Biochemist: The target is a WXG100 family type VII secretion target protein from Micrococcaceae.

Target sequence: MSSELAGTDLRTGMLRASQVDQLADRVAACLVRAEEVLAGFSDIQLLQWESPAGRAYRDAVSLQAAALRRSLESLIEARAAVARHSQETSVAACSYGGRP

Starting minibinder: MSIEDNLDFLEELTELQEGLPSPEIQQAMLNKLAKSPEFKKSHKKIIKVKKKAMKTKSPKKRAKLERKAAMMQAKFLRKMIRKEEQ

This is the structural model for those sequences.
Amino acid sequence: MSSELAGTDLRTGMLRASQVDQLADRVAACLVRAEEVLAGFSDIQLLQWESPAGRAYRDAVSLQAAALRRSLESLIEARAAVARHSQETSVAACSYGGRP
Amino acid sequence: MSIEDNLDFLEELTELQEGLPSPEIQQAMLNKLAKSPEFKKSHKKIIKVKKKAMKTKSPKKRAKLERKAAMMQAKFLRKMIRKEEQ
Repeated sequence: MSSELAGTDLRTGMLRASQVDQLADRVAACLVRAEEVLAGFSDIQLLQWESPAGRAYRDAVSLQAAALRRSLESLIEARAAVARHSQETSVAACSYGGRP
Repeated sequence: MSIEDNLDFLEELTELQEGLPSPEIQQAMLNKLAKSPEFKKSHKKIIKVKKKAMKTKSPKKRAKLERKAAMMQAKFLRKMIRKEEQ
């Protein structure tokens, strides 16, 4: 799993910036997909289904929506932190040579 | 909860949901399945986890239980759909 980052020289710093950018892209794609799923849950809540099975399903959809929203909120905060980290890594690289 | 844990949860849950048919078809399938002992047993387990989450004071622990219940429901529905497709 690539969840741990090791501090090393400038070359490794540039690799971590690339990994951070890939993570940010993954987060962005996930947010879009999750919002589409939440929209679909709204359609489910409109179903006329008053049986015990229907109530269980709509309760489960509400539970899934709540869990999705909490994770989305966490990702929005993390997305900002990931973007800031990527920017800080790029600024550090620029400080050494006026590139990249 | 780590950014990767959130991503893993969201990616898995959305993939399970994207694999499901329309809400109307799901309704028809679940009407058939509501009478099965398998559905009743799975629903009871999910309700137990949901009730435990409601009793949990720690927001972090409650969120973990809520994600667990959500995933249990999504996996059960996907499993039932795969059985119908056989």

How does the design sit?

Structural biologist: Its first helix lies along the target's helices, presenting Leu7, Phe9, Leu10 and Leu13 to a largely nonpolar surface, while Asp8, Glu11 and Glu18 pair with target arginines. Its second helix meets target Trp49 and Tyr57, and its fourth reaches target Leu63, Gln64 and Arg70. All structures and outcomes here are computed predictions, not laboratory measurements.

Biochemist: In the first round, does the binder with p.Leu7Phe and p.Phe9His bind less well than our baseline, the starting design?

Structural biologist: Yes, far less well, by prediction. Leu7 normally rests against target Arg26, Val27, Cys30 and Leu75, and Phe9 against target Ala67 and Ser71. The variant cannot be placed reliably. Crowding at 7 or added polarity at 9 could be responsible.

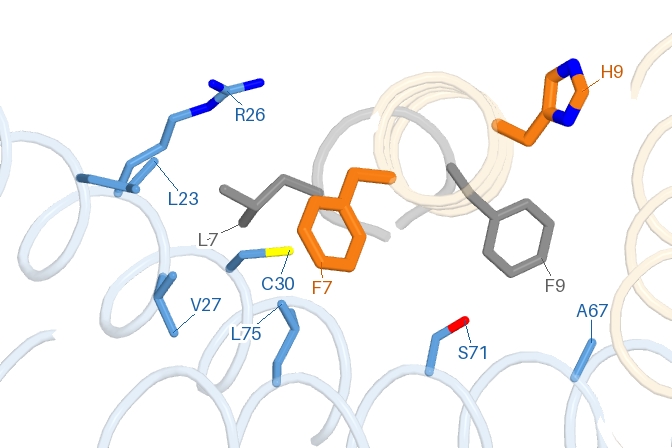
p.Leu7Phe and p.Phe9His overlaid on the earlier pose near target Val27 and Ser71, with old side chains gray, new ones orange and target residues blue. Throughout, dashed lines are the polar contacts of just the one model drawn; the text goes by what most predictions agree on, which may be fewer bonds.

Biochemist: Do p.Leu7Lys, p.Pro23Glu and p.Glu66Lys raise, lower or preserve binding?

Structural biologist: They lower predicted binding sharply, leaving no dependable pose. Each adds a plausible liability: charge in Leu7's nonpolar site, an acid where Pro23 meets target Ile44, and a positive charge replacing Glu66's salt bridge to target Arg70.

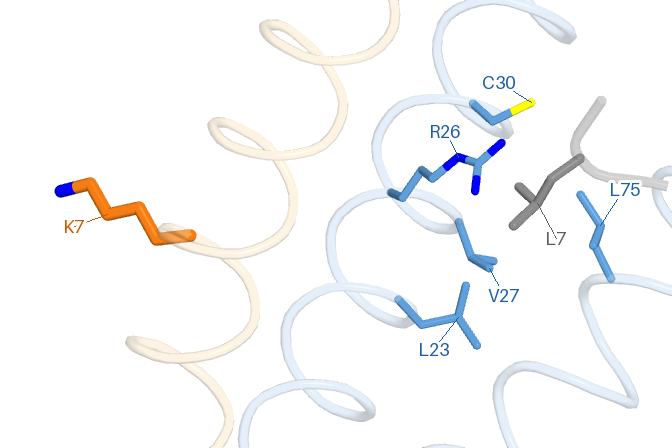
p.Leu7Lys overlaid on the earlier pose beside target Arg26, Val27 and Leu75.

Biochemist: Is p.Glu12Phe likely to hurt the interaction?

Structural biologist: Yes, it likely hurts badly. Glu12 has no lasting contact with the target, yet the variant's placement becomes uncertain. The contacts don't explain this.

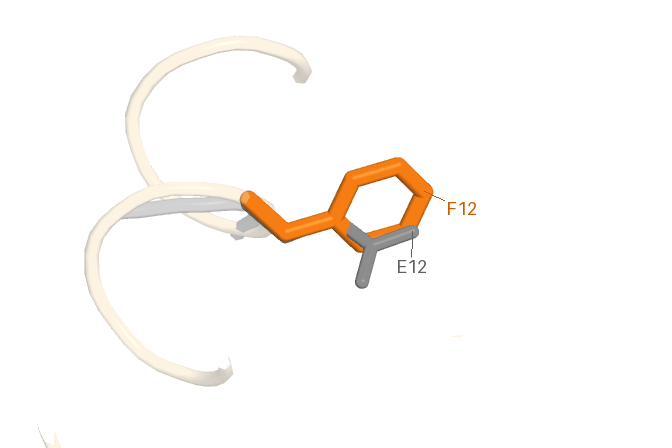
p.Glu12Phe, with no target residue near enough to draw.

Biochemist: What do p.Glu4Gln, p.Asn6Gly and p.Ala70Leu do to the strength of the complex?

Structural biologist: They weaken it greatly in the prediction, and no convincing pose emerges. Glu4 has no steady partner, Ala70 sits against target Gln64, and Asn6 hydrogen-bonds to target Ser71. Glycine cannot make that side-chain bond and tends to loosen helices, though the blame may be shared.

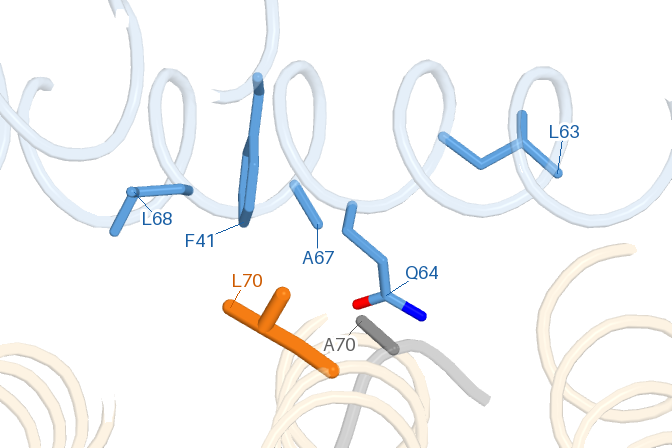
p.Ala70Leu near target Leu63, Gln64 and Ala67.

Biochemist: Does the p.Leu10Val variant bind more tightly?

Structural biologist: Yes, it is predicted to, and it becomes the baseline. Valine keeps leucine's contacts with target Cys30, Leu68 and Leu75, but trades target Ser71 for Leu72. The shorter, branched side chain presumably fits this hydrophobic groove more neatly.

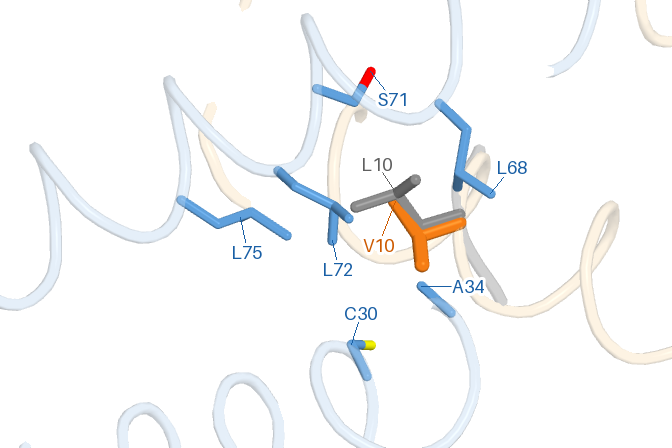
p.Leu10Val among target Cys30, Leu68, Leu72 and Leu75.

Biochemist: Does the p.Thr14Val variant bind less well than this new baseline?

Structural biologist: No, about as well in the prediction, so the baseline stands. Valine swaps threonine's hydroxyl for a methyl and touches the same target residues, Arg33, Ala34 and Val37. Binder Glu11 stops nestling against target Arg26, without evident cost.

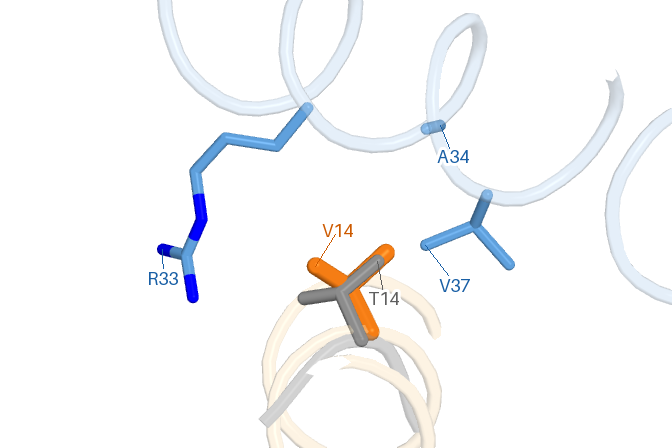
p.Thr14Val beside target Arg33, Ala34 and Val37.

Biochemist: Does p.Pro23Ala raise, lower or preserve binding?

Structural biologist: It preserves predicted binding and isn't adopted. Alanine retains proline's contacts with target Ile44 and Leu47 and adds Asp43, so the ring seems dispensable.

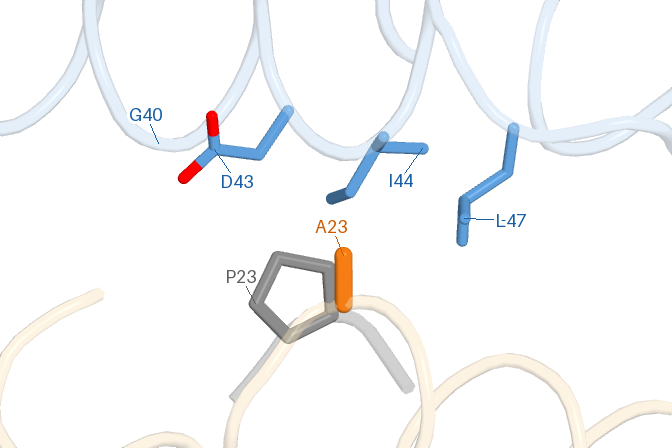
p.Pro23Ala beside target Asp43, Ile44 and Leu47.

Biochemist: Are p.Thr14Val and p.Ala34Leu together likely to hurt?

Structural biologist: No, the interaction probably stays the same, and so does the baseline. Val14 keeps threonine's neighbors. Binder Leu34 leans on target Ala53, which alanine only grazes, but that fuller contact brings no apparent benefit.

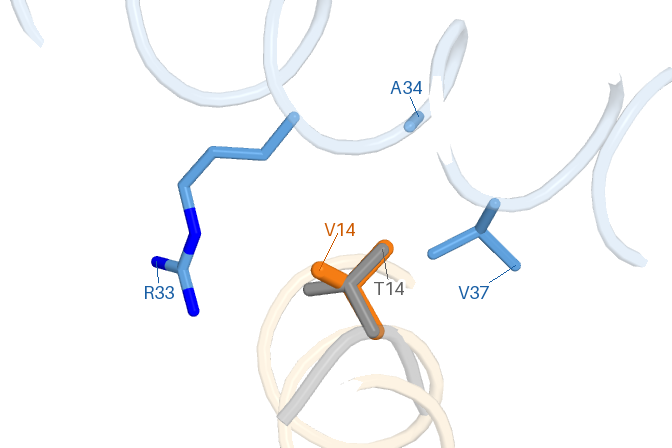
p.Thr14Val against target Arg33, Ala34 and Val37.

Biochemist: What do p.Glu15Ile, p.Ala69Val and p.Leu77Asn do to the complex's strength?

Structural biologist: Nothing notable is predicted, and none is kept. Ile15 loses glutamate's faint contact with target Arg33. Val69 meets target Ala60 and Leu63, where alanine only brushes Leu63. Asn77 trades a glancing contact with target Tyr57 for a hydrogen bond to target Gln64. The pose also changes, so these contacts belong to a different arrangement.

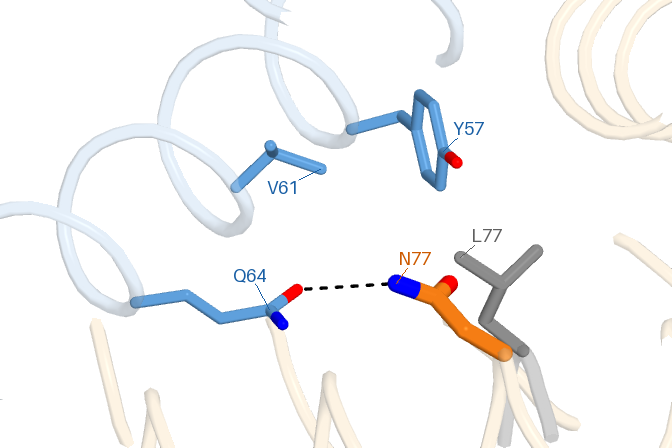
p.Leu77Asn near target Tyr57 and Gln64, with the old binder overlaid on the new pose.

Biochemist: Does the p.Leu13Pro variant bind more tightly?

Structural biologist: No, far less tightly by prediction. Leu13 lies against target Gln64 and Leu68, whereas the proline variant finds no reliable pose. Proline lacks a backbone amide hydrogen and probably disrupts the binder's first helix.

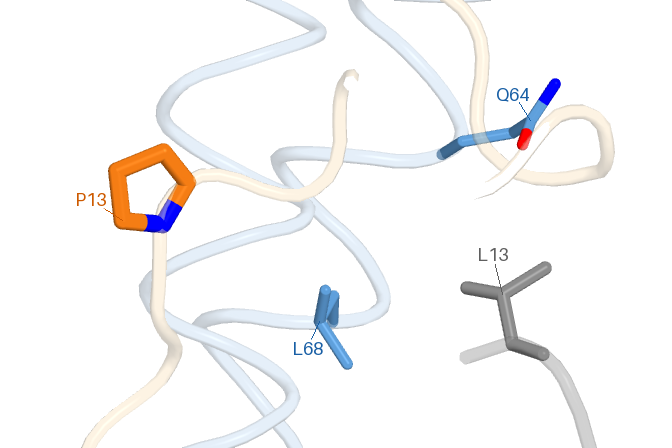
p.Leu13Pro overlaid on the earlier pose beside target Gln64 and Leu68.

Biochemist: Does the variant with p.Glu4Trp, p.Phe9Met and p.Arg67Ile bind less well?

Structural biologist: Yes, it is expected to bind far less well, and its placement is uncertain. In this baseline, Glu4 forms a salt bridge with target Arg26, Phe9 covers target Ala67 and Ser71, and Arg67 skims that same pair. Losing the charge or the aromatic ring could matter, but the effects can't be separated.

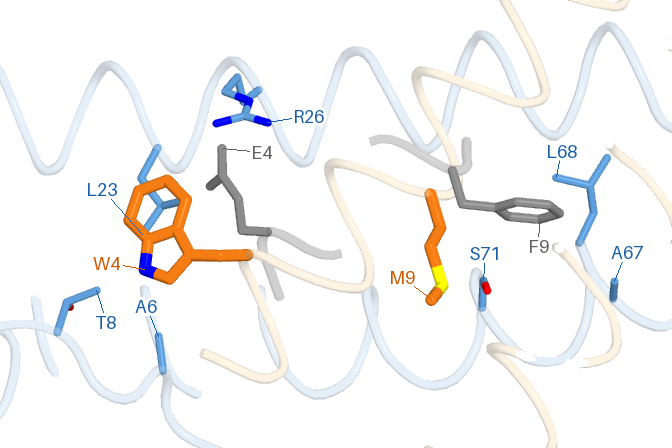
p.Glu4Trp and p.Phe9Met near target Arg26, Ala67 and Ser71.

Biochemist: Do p.Asn6Gln, p.Leu7Lys and p.Gln26Met raise, lower or preserve binding?

Structural biologist: They lower predicted binding steeply, with no trustworthy pose. Glutamine may be too long for Asn6's hydrogen bond to target Ser71, lysine puts charge beside target Arg26 and Val27, and methionine cannot reproduce Gln26's hydrogen bond to target Tyr57. Any could contribute.

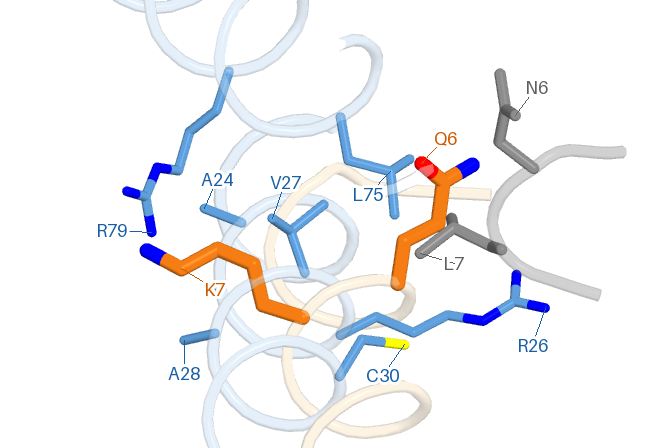
p.Asn6Gln and p.Leu7Lys overlaid on the earlier pose near target Arg26, Val27 and Leu75.

Biochemist: Are p.Ser36Thr and p.Leu77Ile likely to hurt?

Structural biologist: No, the prediction says they should help, and both enter the baseline. Binder position 36, in a loop, has no steady target contact before or after. Ile77 settles against target Tyr57, which leucine hardly reaches, while binder Glu11 loses its packing against target Arg26. Better cover for the tyrosine is a plausible explanation, but neither mutation appears alone.

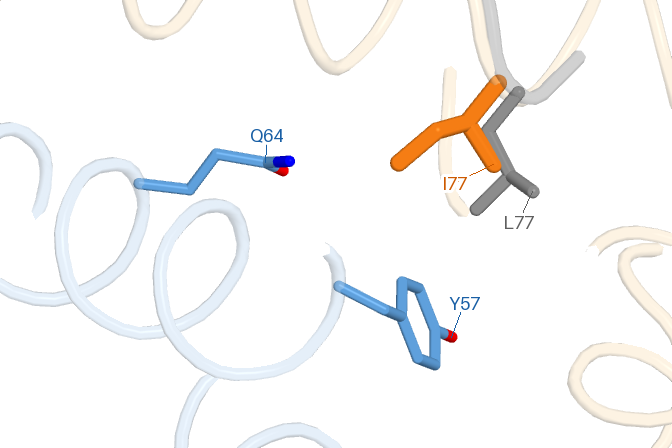
p.Leu77Ile near target Tyr57 and Gln64.

Biochemist: What do p.Leu13Tyr, p.Thr14Val and p.Pro23Ala do to the complex's strength?

Structural biologist: They strengthen it in the prediction, and all three carry forward. Tyr13 keeps leucine's contact with target Leu68, reaches target Phe41 and Gln64, and hydrogen-bonds to the latter. Val14 keeps the same partners, and Ala23 adds target Asp43 and Leu47 to Ile44. Binder Phe9 shifts from target Ala67 to Leu68, and binder Gln73 leaves target Ala60. Since Val14 and Ala23 are each neutral in an earlier baseline, I suspect the tyrosine, whose ring and hydroxyl suit this mixed surface, though it isn't isolated.

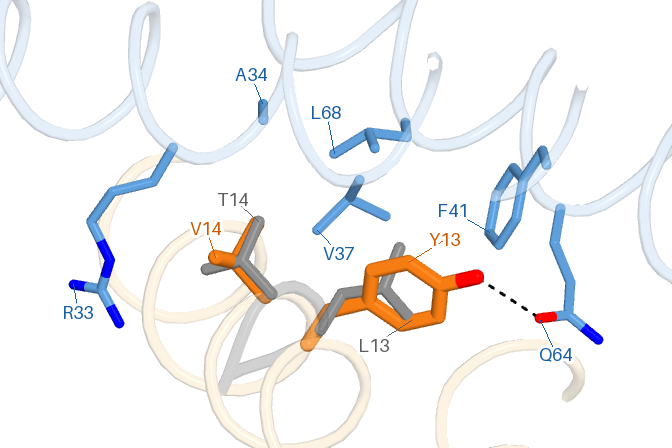
p.Thr14Val and p.Leu13Tyr near target Val37, Phe41, Gln64 and Leu68.

Biochemist: Does the p.Gln27Leu variant bind more tightly?

Structural biologist: No, predicted binding is far weaker, so the baseline holds. Gln27 lies against target Leu47 and Trp49 and hydrogen-bonds to the backbone of target Gln48. Leucine cannot make that bond and meets target Tyr57 instead. Binder Ala23 loses target Asp43 and Leu47, and binder Leu30 loses target Trp49, although binder Gln17 gains a hydrogen bond to target Gln64. Gln27 appears to fasten the second helix to this target loop.

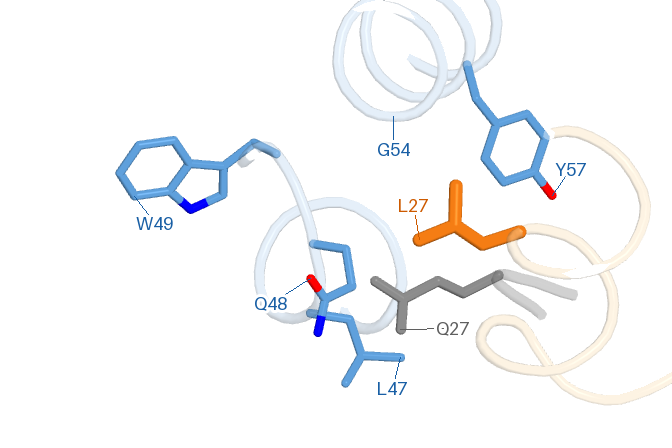
p.Gln27Leu near target Leu47, Gln48, Trp49 and Tyr57.

Biochemist: Does the variant with p.Ala70Leu alone bind less well?

Structural biologist: Yes, less well by prediction, and it is dropped. Both side chains touch target Gln64, but with leucine, binder Asn6 and Phe9 lose their packing on target Ser71, and Phe9 also leaves target Leu68. New contacts, binder Leu7 with target Cys30 and a hydrogen bond from binder Arg67 to target Ser71, apparently don't compensate. The extra bulk may nudge the first helix out of position.

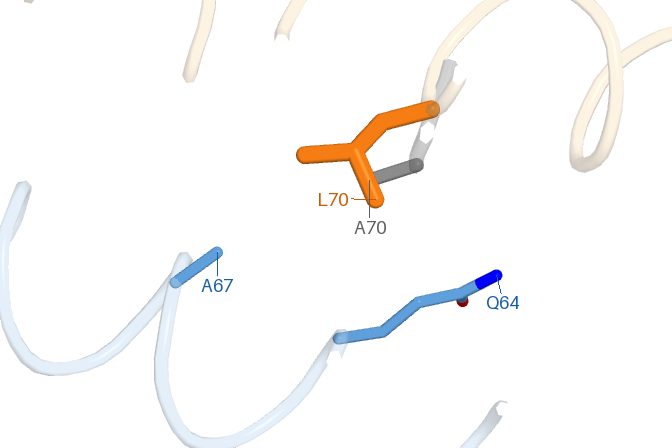
p.Ala70Leu beside target Gln64 and Ala67.

Biochemist: Which design is best overall?

Structural biologist: The one carrying p.Leu10Val, p.Leu13Tyr, p.Thr14Val, p.Pro23Ala, p.Ser36Thr and p.Leu77Ile. It is predicted to bind far better than the start, with a confidently modelled interface.

Final sequence: MSIEDNLDFVEEYVELQEGLPSAEIQQAMLNKLAKTPEFKKSHKKIIKVKKKAMKTKSPKKRAKLERKAAMMQAKFIRKMIRKEEQ

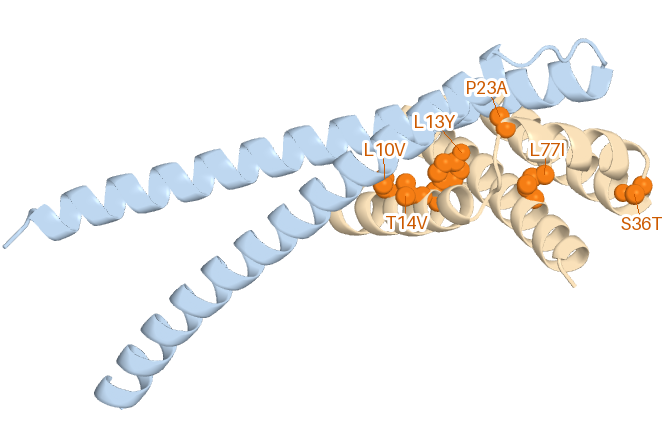
The final complex, with the target pale blue, the binder pale orange and side chains that differ from the start as orange spheres.

Biochemist: So what does this target want from a binder?

Structural biologist: The predictions favor an intact first helix with a well-fitted nonpolar face: compact Val10 among target Cys30, Leu68, Leu72 and Leu75, flanked by Ile3, Leu7 and Phe9, and probably Tyr13 spanning target Phe41 and Gln64. Position 14 takes threonine or valine, and 23 takes proline or alanine.

Around that face, the favored design keeps acidic Asp8, Glu11, Glu18 and Glu66 opposite target Arg26, Arg33 and Arg70. Its amides Asn6, Gln26 and Asn31 hydrogen-bond to target Ser71, Tyr57 and Trp49, respectively, and Gln27, the best supported of these polar anchors, holds the target's loop backbone.

The predictions argue against proline at 13, leucine at 27, bulk at 70 and, for unclear reasons, phenylalanine at 12. Replacing Asn6, Leu7 or Phe9 also looks risky, though that evidence comes only from combined mutations.